# Side-chain changes in a nanobody against 6-carboxy-5,6,7,8-tetrahydropterin synthase

The starting design was a nanobody (VHH) modelled against a helix, a strand and the nearby loops of bacterial 6-carboxy-5,6,7,8-tetrahydropterin synthase. All structures and binding effects described here were computed, not measured.

Target sequence: MFSLQTETSFDAAHFLPDHPGLCRNLHGHRWRVVLEIAGADLQTAGAARGMLCDFAEVKAALKRITEKIDHKLLYEAASLAPETLAALQNEGFTLFELPFRPTAEELARWFYRAMSEAGFAPARVWVYETPENCAAYWE

Starting binder sequence: QLQLVESGGGLVQAGGSLRLSCTASGSAYFMGWFRQGPGKEREFVASIYVATGKTYYVDSVKGRFTISRDNAKNTLYLQMNSLKSEDTAVYYCAAGTLDDGILNIHWGKGTRVTVSS

Backbone model:
């Protein structure tokens, strides 16, 4: 078996609706996303000969996904009143809605699913919301 | 482009009623009403999430105004009862849409409500 690992980072604000502690408050992180791809067979021809995948292609796809949410406020659907959403947009902020509470675990699953949809075969995704705290998702 | 067309504004005596309508050219995630009085900033009045029907009101209109929606017609209503002179404003319809997760707010041109004496 062979594996590749690559990573990228993005900056985003979030909050956890209905959380009893500090994560209920709007706050931000520099998030780190680590992607593992695994397989038994290397490519035998072309520019990617001897590789599972081309790192440049994998990293470019991962970056396109992180760019969707980079420098944005991530919020769960229906967790803010429409008047709050309008006020934030009127101030020029970009708001990105998610169908789940934006926890590190849910984001790890979201990145895993997005990479699969992009045509890759992720083995595992890790999401670090801080240098010390990491969640992972695999299927 | 989502377009919003308001109607139903007019002149009404204090204590009277009006019903505002807003027709949207397409689907919206939420819709709402804001208003701008003379020399004032635009302020929130009421809103509704389309899918759940959950509503929000500014405190000064609670119990007097009712927001509702006809889903088949993509039409938002504001029933305004027990009108007061401070309700005099241009009323704007607003709608939120999502474009690949990104929220966009669309605004109508407004309909004028004047509450006299």
């Amino acid at each position: 078996m062979f594996s590749l690992q690559t990573e990228t980072s993005f900056d985003a604000a979030h909050f956890l609706p209905d959380h009893p502690g500090l994560c209920r408050n709007l706050h931000g992180h520099r998030w780190r996303v680590v992607l593992e791809i695994a397989g038994a067979d290397l490519q035998t021809a072309g520019a990617a000969r001897g590789m599972l995948c081309d790192f440049a292609e994998v990293k470019a796809a991962l970056k396109r996904i992180t760019e969707k949410i980079d420098h944005k406020l991530l919020y769960e659907a229906a967790s803010l009143a429409p008047e709050t959403l309008a006020a934030l947009q009127n101030e020029g902020f970009t708001l990105f809605e998610l169908p789940f509470r934006p926890t590190a675990e849910e984001l790890a699953r979201w990145f895993y699913r997005a990479m699969s949809e992009a045509g890759f075969a992720p083995a595992r995704v890790w999401v670090y919301e801080t240098p010390e705290n990491c969640a992972a998702y695999w299927e | 482009q989502l377009q919003l067309v308001e109607s139903g504004g007019g002149l009404v005596q204090a204590g009277g009623s009006l019903r505002l309508s807003c027709t949207a050219s397409g689907s919206a995630y939420f819709m709402g009403w804001f208003r701008q009085g003379p020399g004032k900033e635009r302020e929130f009045v009421a809103s509704i999430y389309v899918a759940t029907g959950k509503t929000y009101y500014v405190d000064s209109v609670k119990g007097r105004f009712t927001i509702s929606r006809d889903n088949a017609k993509n039409t938002l209503y504001l029933q305004m009862n027990s009108l007061k002179s401070e309700d005099t404003a241009v009323y704007y319809c607003a709608a939120g849409t999502l474009d690949d997760g990104i929220l966009n707010i669309h605004w109508g041109k407004g309909t004028r409500v004047t509450v006299s004496s």

Numbering runs sequentially along each chain, with no antibody scheme.

Binder F30, S47, Y49 and Y56 gathered around P82 of the target helix, while binder F44 met target E83 and binder I105 lay against target A86 and Q89. Along the strand, binder G101 and L103 made backbone hydrogen bonds with target E97 and L95, respectively. Each step applied a change to the incumbent, the best design up to then.

## Step 1: G101N

Binder G101, which paired with target E97 through the backbone, became asparagine. Computed binding went up, and N101 joined the incumbent.

The asparagine kept the pairing, added a hydrogen bond to the E97 backbone and rested against target F96. These gains apparently outweighed the loss of a salt bridge between binder D100 and target K68.

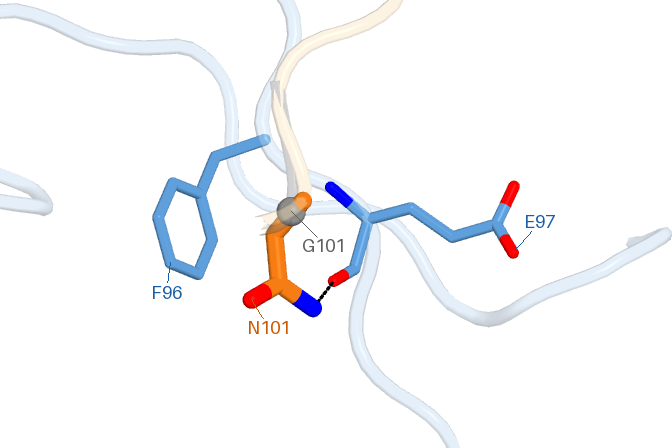
G101N beside target F96 and E97, with the old side chain in gray, the new one in orange and target residues in blue. Each close-up shows one of several predicted models, with close polar atoms joined by dashes; the text counts only contacts that most of the models share.

## Step 2: I102S

Serine replaced binder I102, which had nestled against target K72, T94 and F96. The variant ranked far worse, so isoleucine stayed.

S102 only grazed target K72 and L95, and binder L103 lost its backbone pairing with L95, although binder S47 gained a hydrogen bond to target E83. The isoleucine's nonpolar bulk probably held this stretch of the binder against the strand.

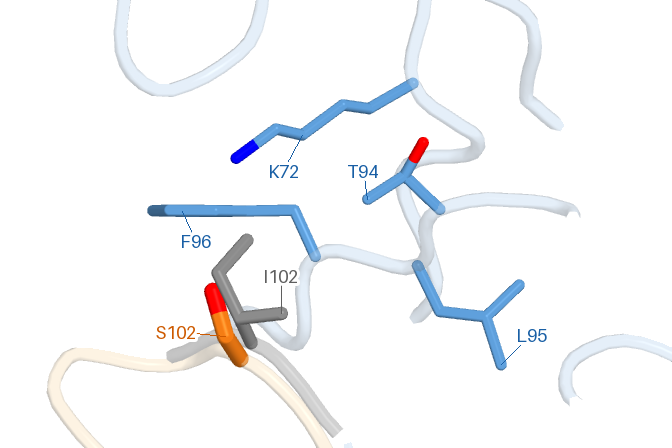
I102S with target K72, T94, L95 and F96.

## Step 3: S47Y

Binder S47, a small residue touching target P82, was changed to tyrosine. This was computed to be strongly unfavorable and was dropped.

Y47 still reached P82, but binder Y56 came away from target A81 and P82, and binder Y49 lost its hydrogen bond to the backbone of target L80. The added ring likely crowded its aromatic neighbors.

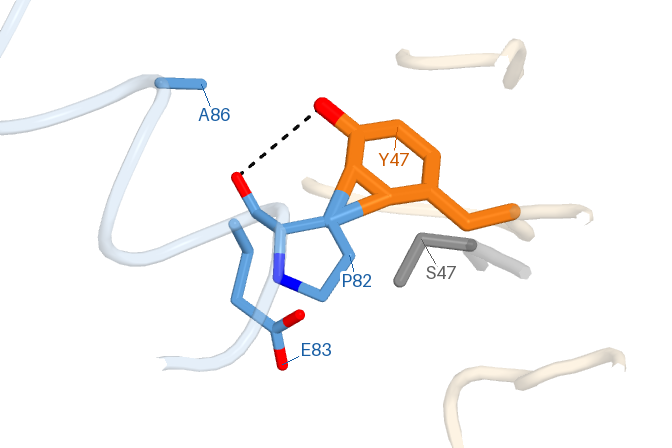
S47Y with target P82, E83 and A86.

## Step 4: I105Q

Glutamine took the place of binder I105, which lay on target A86 and Q89. The variant underperformed badly in silico, and the incumbent stood.

No reliable placement emerged for this binder, so its contacts could not be interpreted. A flexible, polar amide may be a poor cover for the methyl group of A86.

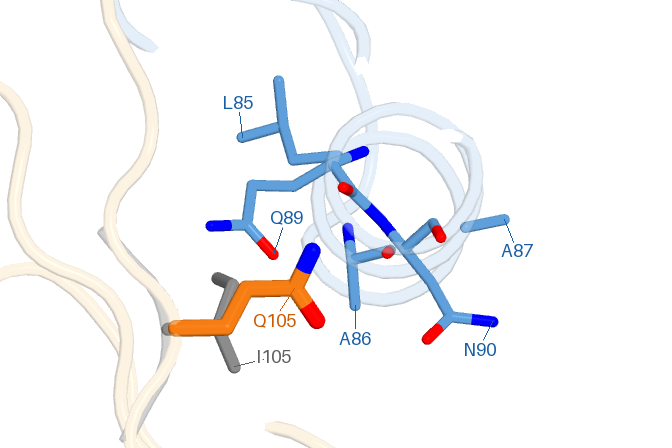
I105Q, with the variant overlaid on the earlier design's pose, near target L85, A86, A87, Q89 and N90.

## Step 5: N104H

Binder N104, in only glancing contact with target Q89, became histidine. Computed binding was essentially unchanged, and the incumbent kept asparagine.

Histidine made similarly faint contact with Q89, suggesting that this side chain contributed little to the interface.

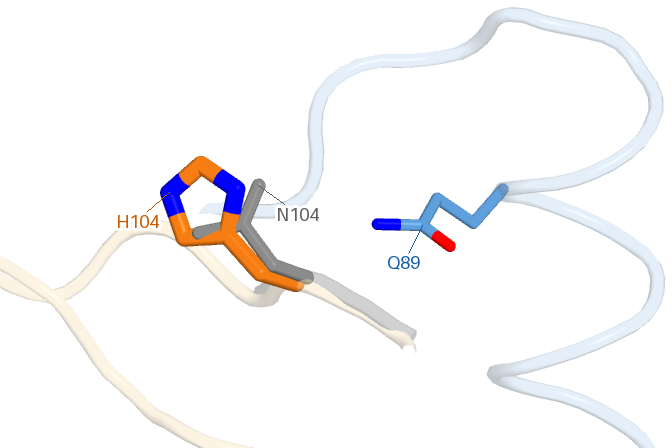
N104H near target Q89.

## Step 6: S47F

Phenylalanine was substituted for binder S47, next to target P82. It ranked worse and was not retained.

F47 kept the proline contact, but binder Y49 lost its packing with target A78, as did binder Y56 with target A81. Both rings tried here disturbed the same neighbors, which pointed to size as the problem.

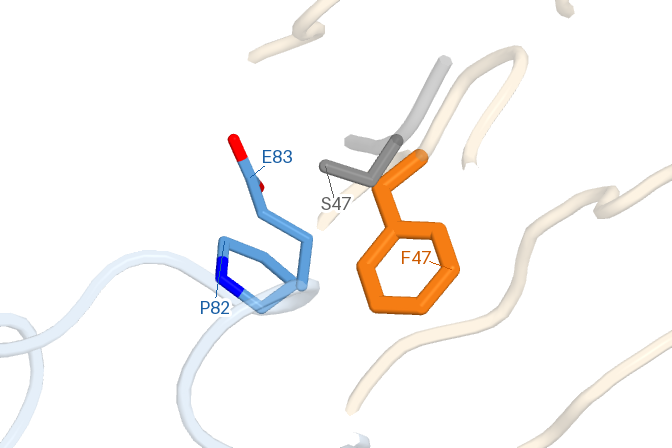
S47F with target P82 and E83.

## Step 7: F30Y

Binder F30 sat against target P82 and L85, and the change to tyrosine added a hydroxyl to its ring. Computed binding went down sharply, leaving F30 in place.

Y30 touched the same residues, and binder F34 gained contact with target A86, so the contacts did not explain the drop. One possibility is the cost of burying a hydroxyl against nonpolar side chains.

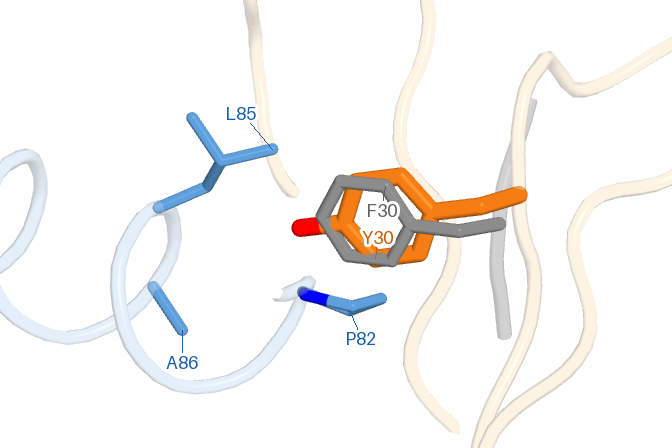
F30Y with target P82, L85 and A86.

## Step 8: I105L

Binder I105, resting on target A86 and Q89, was exchanged for its isomer leucine. The change was computed to be highly unfavorable and was discarded.

L105 merely brushed A86 and no longer packed against Q89. Since size and hydrophobicity were nearly the same, shape probably mattered: isoleucine branches at the beta carbon, next to the backbone, and leucine branches farther out.

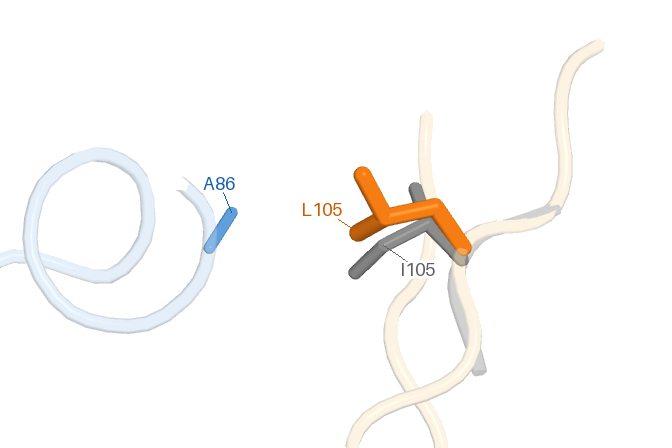
I105L near target A86, with the old binder overlaid on the new pose.

## Step 9: F30V

Valine replaced binder F30, whose ring spanned target P82 and L85. This design ranked far worse than the incumbent and was set aside.

V30 held on to P82 but lost L85, and a new contact between binder F34 and target A86 did not compensate. Though nonpolar, valine seemed too short for the site.

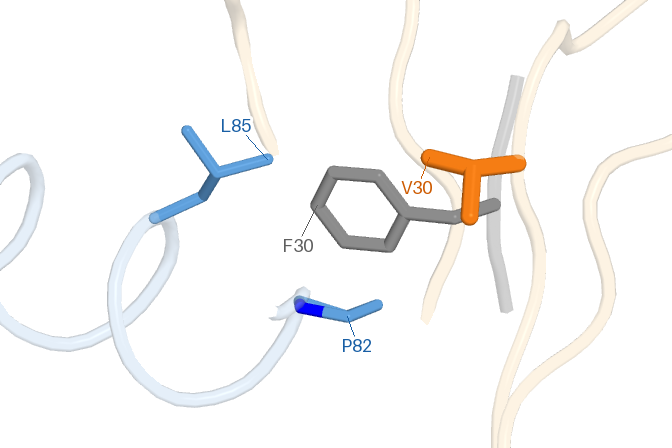
F30V with target P82 and L85.

## Step 10: D100E

Binder D100, which by then only skimmed target F96, was lengthened to glutamate. The two designs ranked about level, and aspartate remained.

E100 carried the same charge and stayed just as marginal to F96. The extra methylene apparently found nothing useful to reach.

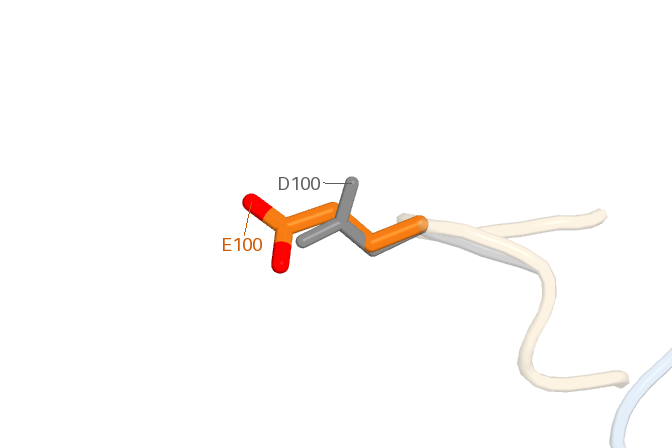
D100E, with no target residue close enough to be drawn.

## Step 11: N101M

Binder N101 touched target F96 and hydrogen-bonded to the backbone of target E97. With methionine in its place, the design underperformed in silico, so N101 was kept.

M101 preserved the backbone pairing and F96 contact and also reached target L98, while binder F34 met target A86. However, the side-chain hydrogen bond to E97 was gone. That bond was probably worth more than the added nonpolar contact.

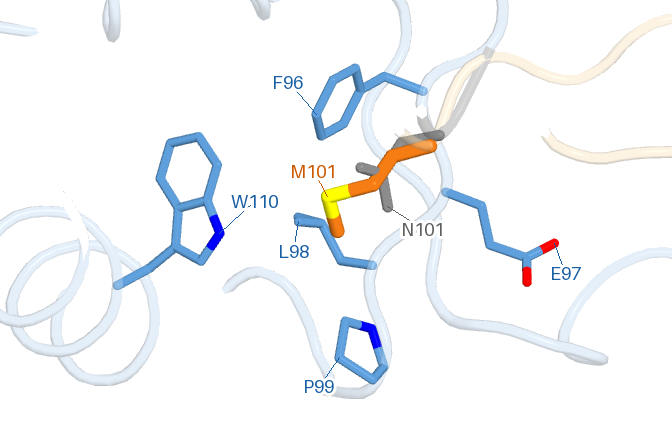
N101M with target F96, E97, L98, P99 and W110.

## Step 12: I105F

Phenylalanine replaced binder I105 over target A86 and Q89. Computed binding went down, and the change was not carried forward.

F105 touched target L85 as well as A86 and Q89, with a backbone hydrogen bond to Q89, and binder F34 reached A86. The broader contact did not account for the result, though a rigid ring may have fitted the helix less comfortably than a beta-branched side chain.

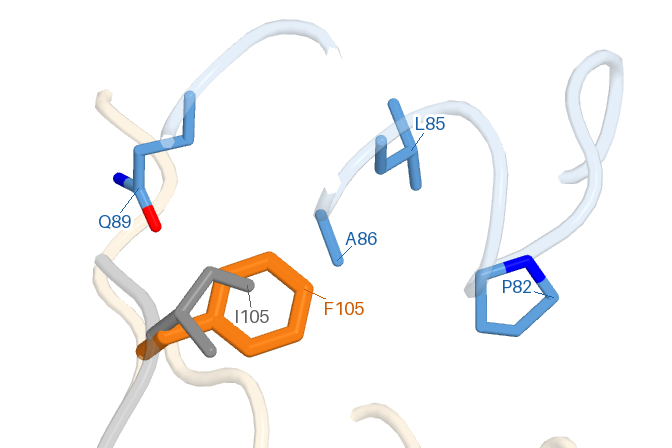
I105F with target P82, L85, A86 and Q89.

## Step 13: I105V

Binder I105, in contact with target A86 and Q89, was shortened to valine. The variant outperformed the incumbent in silico and succeeded it.

V105 maintained both contacts, and binder S47 gained a hydrogen bond to target E83. Valine keeps the beta branch with less bulk, which may have let the binder settle better against the helix.

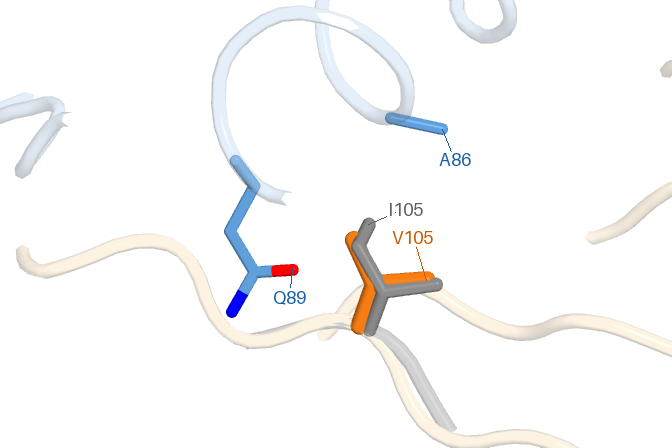
I105V with target A86 and Q89.

## Step 14: F30N

Asparagine was put in place of binder F30, which covered target P82 and L85. The change was computed to be very unfavorable, and F30 stayed.

The modelled complex was too uncertain to show specific contacts. A small polar side chain would presumably leave this hydrophobic patch poorly covered.

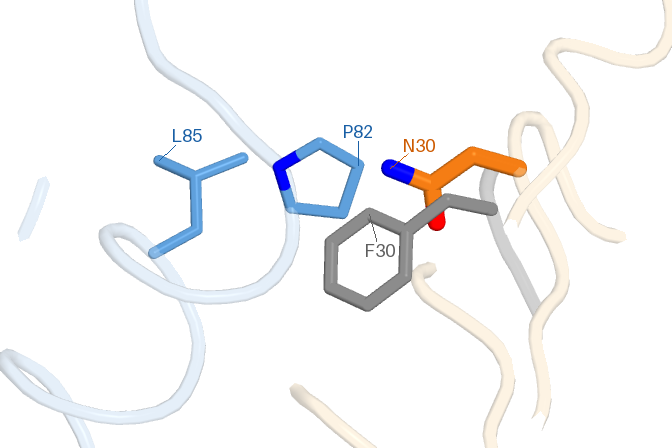
F30N with target P82 and L85.

## Step 15: F30H

The ring of binder F30, lying on target P82 and L85, was swapped for that of histidine. Computed binding went down steeply, and the incumbent held.

H30 reached only P82. Binder F34 gained target A86, but hydrogen bonds from binder Y29 to target A78 and from binder S47 to target E83 disappeared, along with the packing of binder Y49 on P82. The smaller, more polar ring seemed to unsettle the surrounding interface.

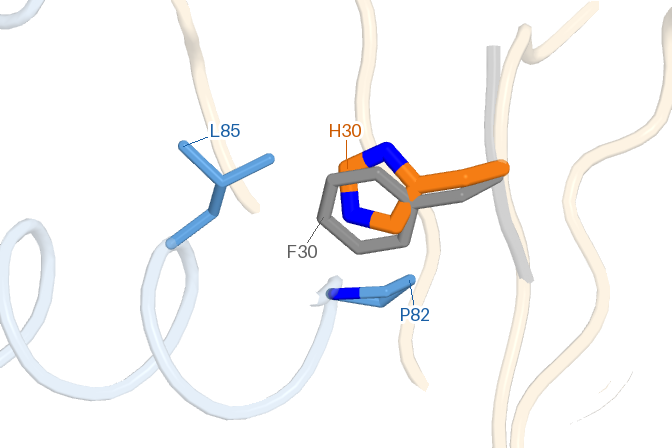
F30H with target P82 and L85.

## Step 16: Y29K

Binder Y29 leaned on target E97 and hydrogen-bonded both to it and to the backbone of target A78. Changing it to lysine was computed to be favorable, and K29 entered the incumbent.

The lysine formed a salt bridge with E97, and binder F34 came into contact with target E83. Pairing opposite charges likely more than repaid the lost bond to A78.

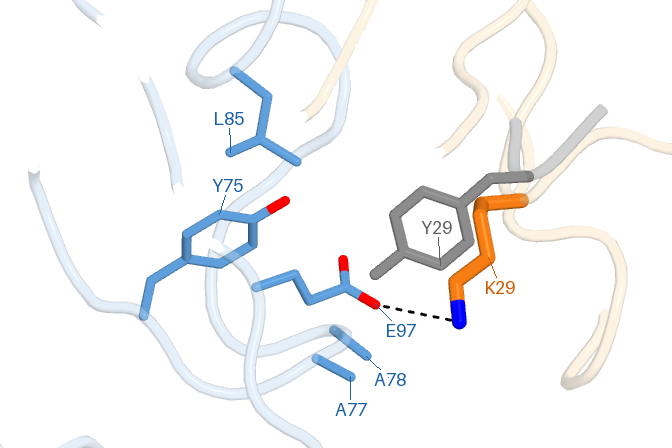
Y29K with target Y75, A77, A78, L85 and E97.

## Step 17: V105Y

Tyrosine replaced binder V105, which touched target A86 and Q89 and made a backbone hydrogen bond to the latter. The variant ranked far worse, so valine was retained.

Y105 kept that bond, lay against target L85 and A86, and hydrogen-bonded to the backbone of target P82. Meanwhile, binder F34 and S47 both lost their contacts with target E83. The large ring probably made room for itself by shifting the binder on the helix.

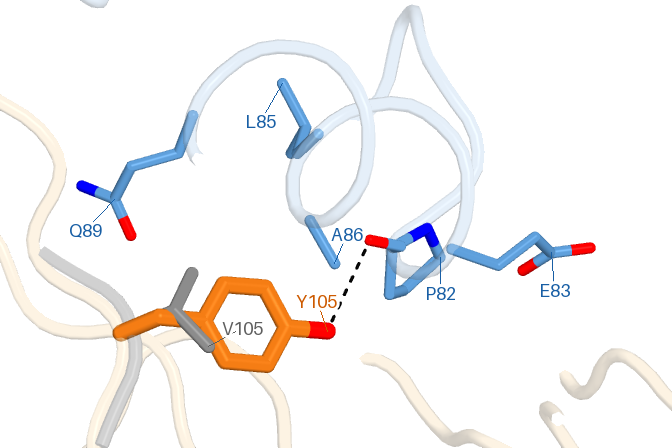
V105Y with target P82, E83, L85, A86 and Q89.

## The design with Y29K, G101N and I105V

The best design overall combined Y29K, G101N and I105V. It ranked far better than the start, and its interface was predicted with confidence.

Final binder sequence: QLQLVESGGGLVQAGGSLRLSCTASGSAKFMGWFRQGPGKEREFVASIYVATGKTYYVDSVKGRFTISRDNAKNTLYLQMNSLKSEDTAVYYCAAGTLDDNILNVHWGKGTRVTVSS

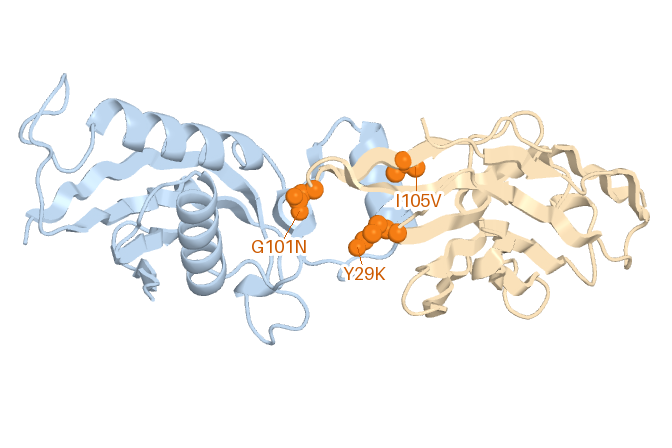
The whole final complex, with the target in pale blue, the binder in pale orange and the side chains changed by Y29K, G101N and I105V as orange spheres.

## What this target wants from a binder

At the target helix, the predictions favored closely fitted side chains. Binder position 30 did best as phenylalanine spanning target P82 and L85, and position 105 as a compact, nonpolar, beta-branched residue on target A86 and Q89, with valine ahead of isoleucine. Serine at binder position 47 could hydrogen-bond to target E83 while apparently leaving room for binder Y49 and Y56.

At the target strand, they favored backbone pairing through binder positions 101 and 103, with a hydrophobic isoleucine between them. Target E97 was best served by binder N101 bonding to its backbone and binder K29 matching its charge. The changes tried at binder positions 100 and 104 made little difference.

The predictions argued against aromatic rings at binder position 47, smaller or more polar residues at 30, serine at 102, methionine in place of N101, and leucine, glutamine or aromatic residues at 105. Added contacts alone were a poor guide, since several variants touched more of the target and still ranked worse.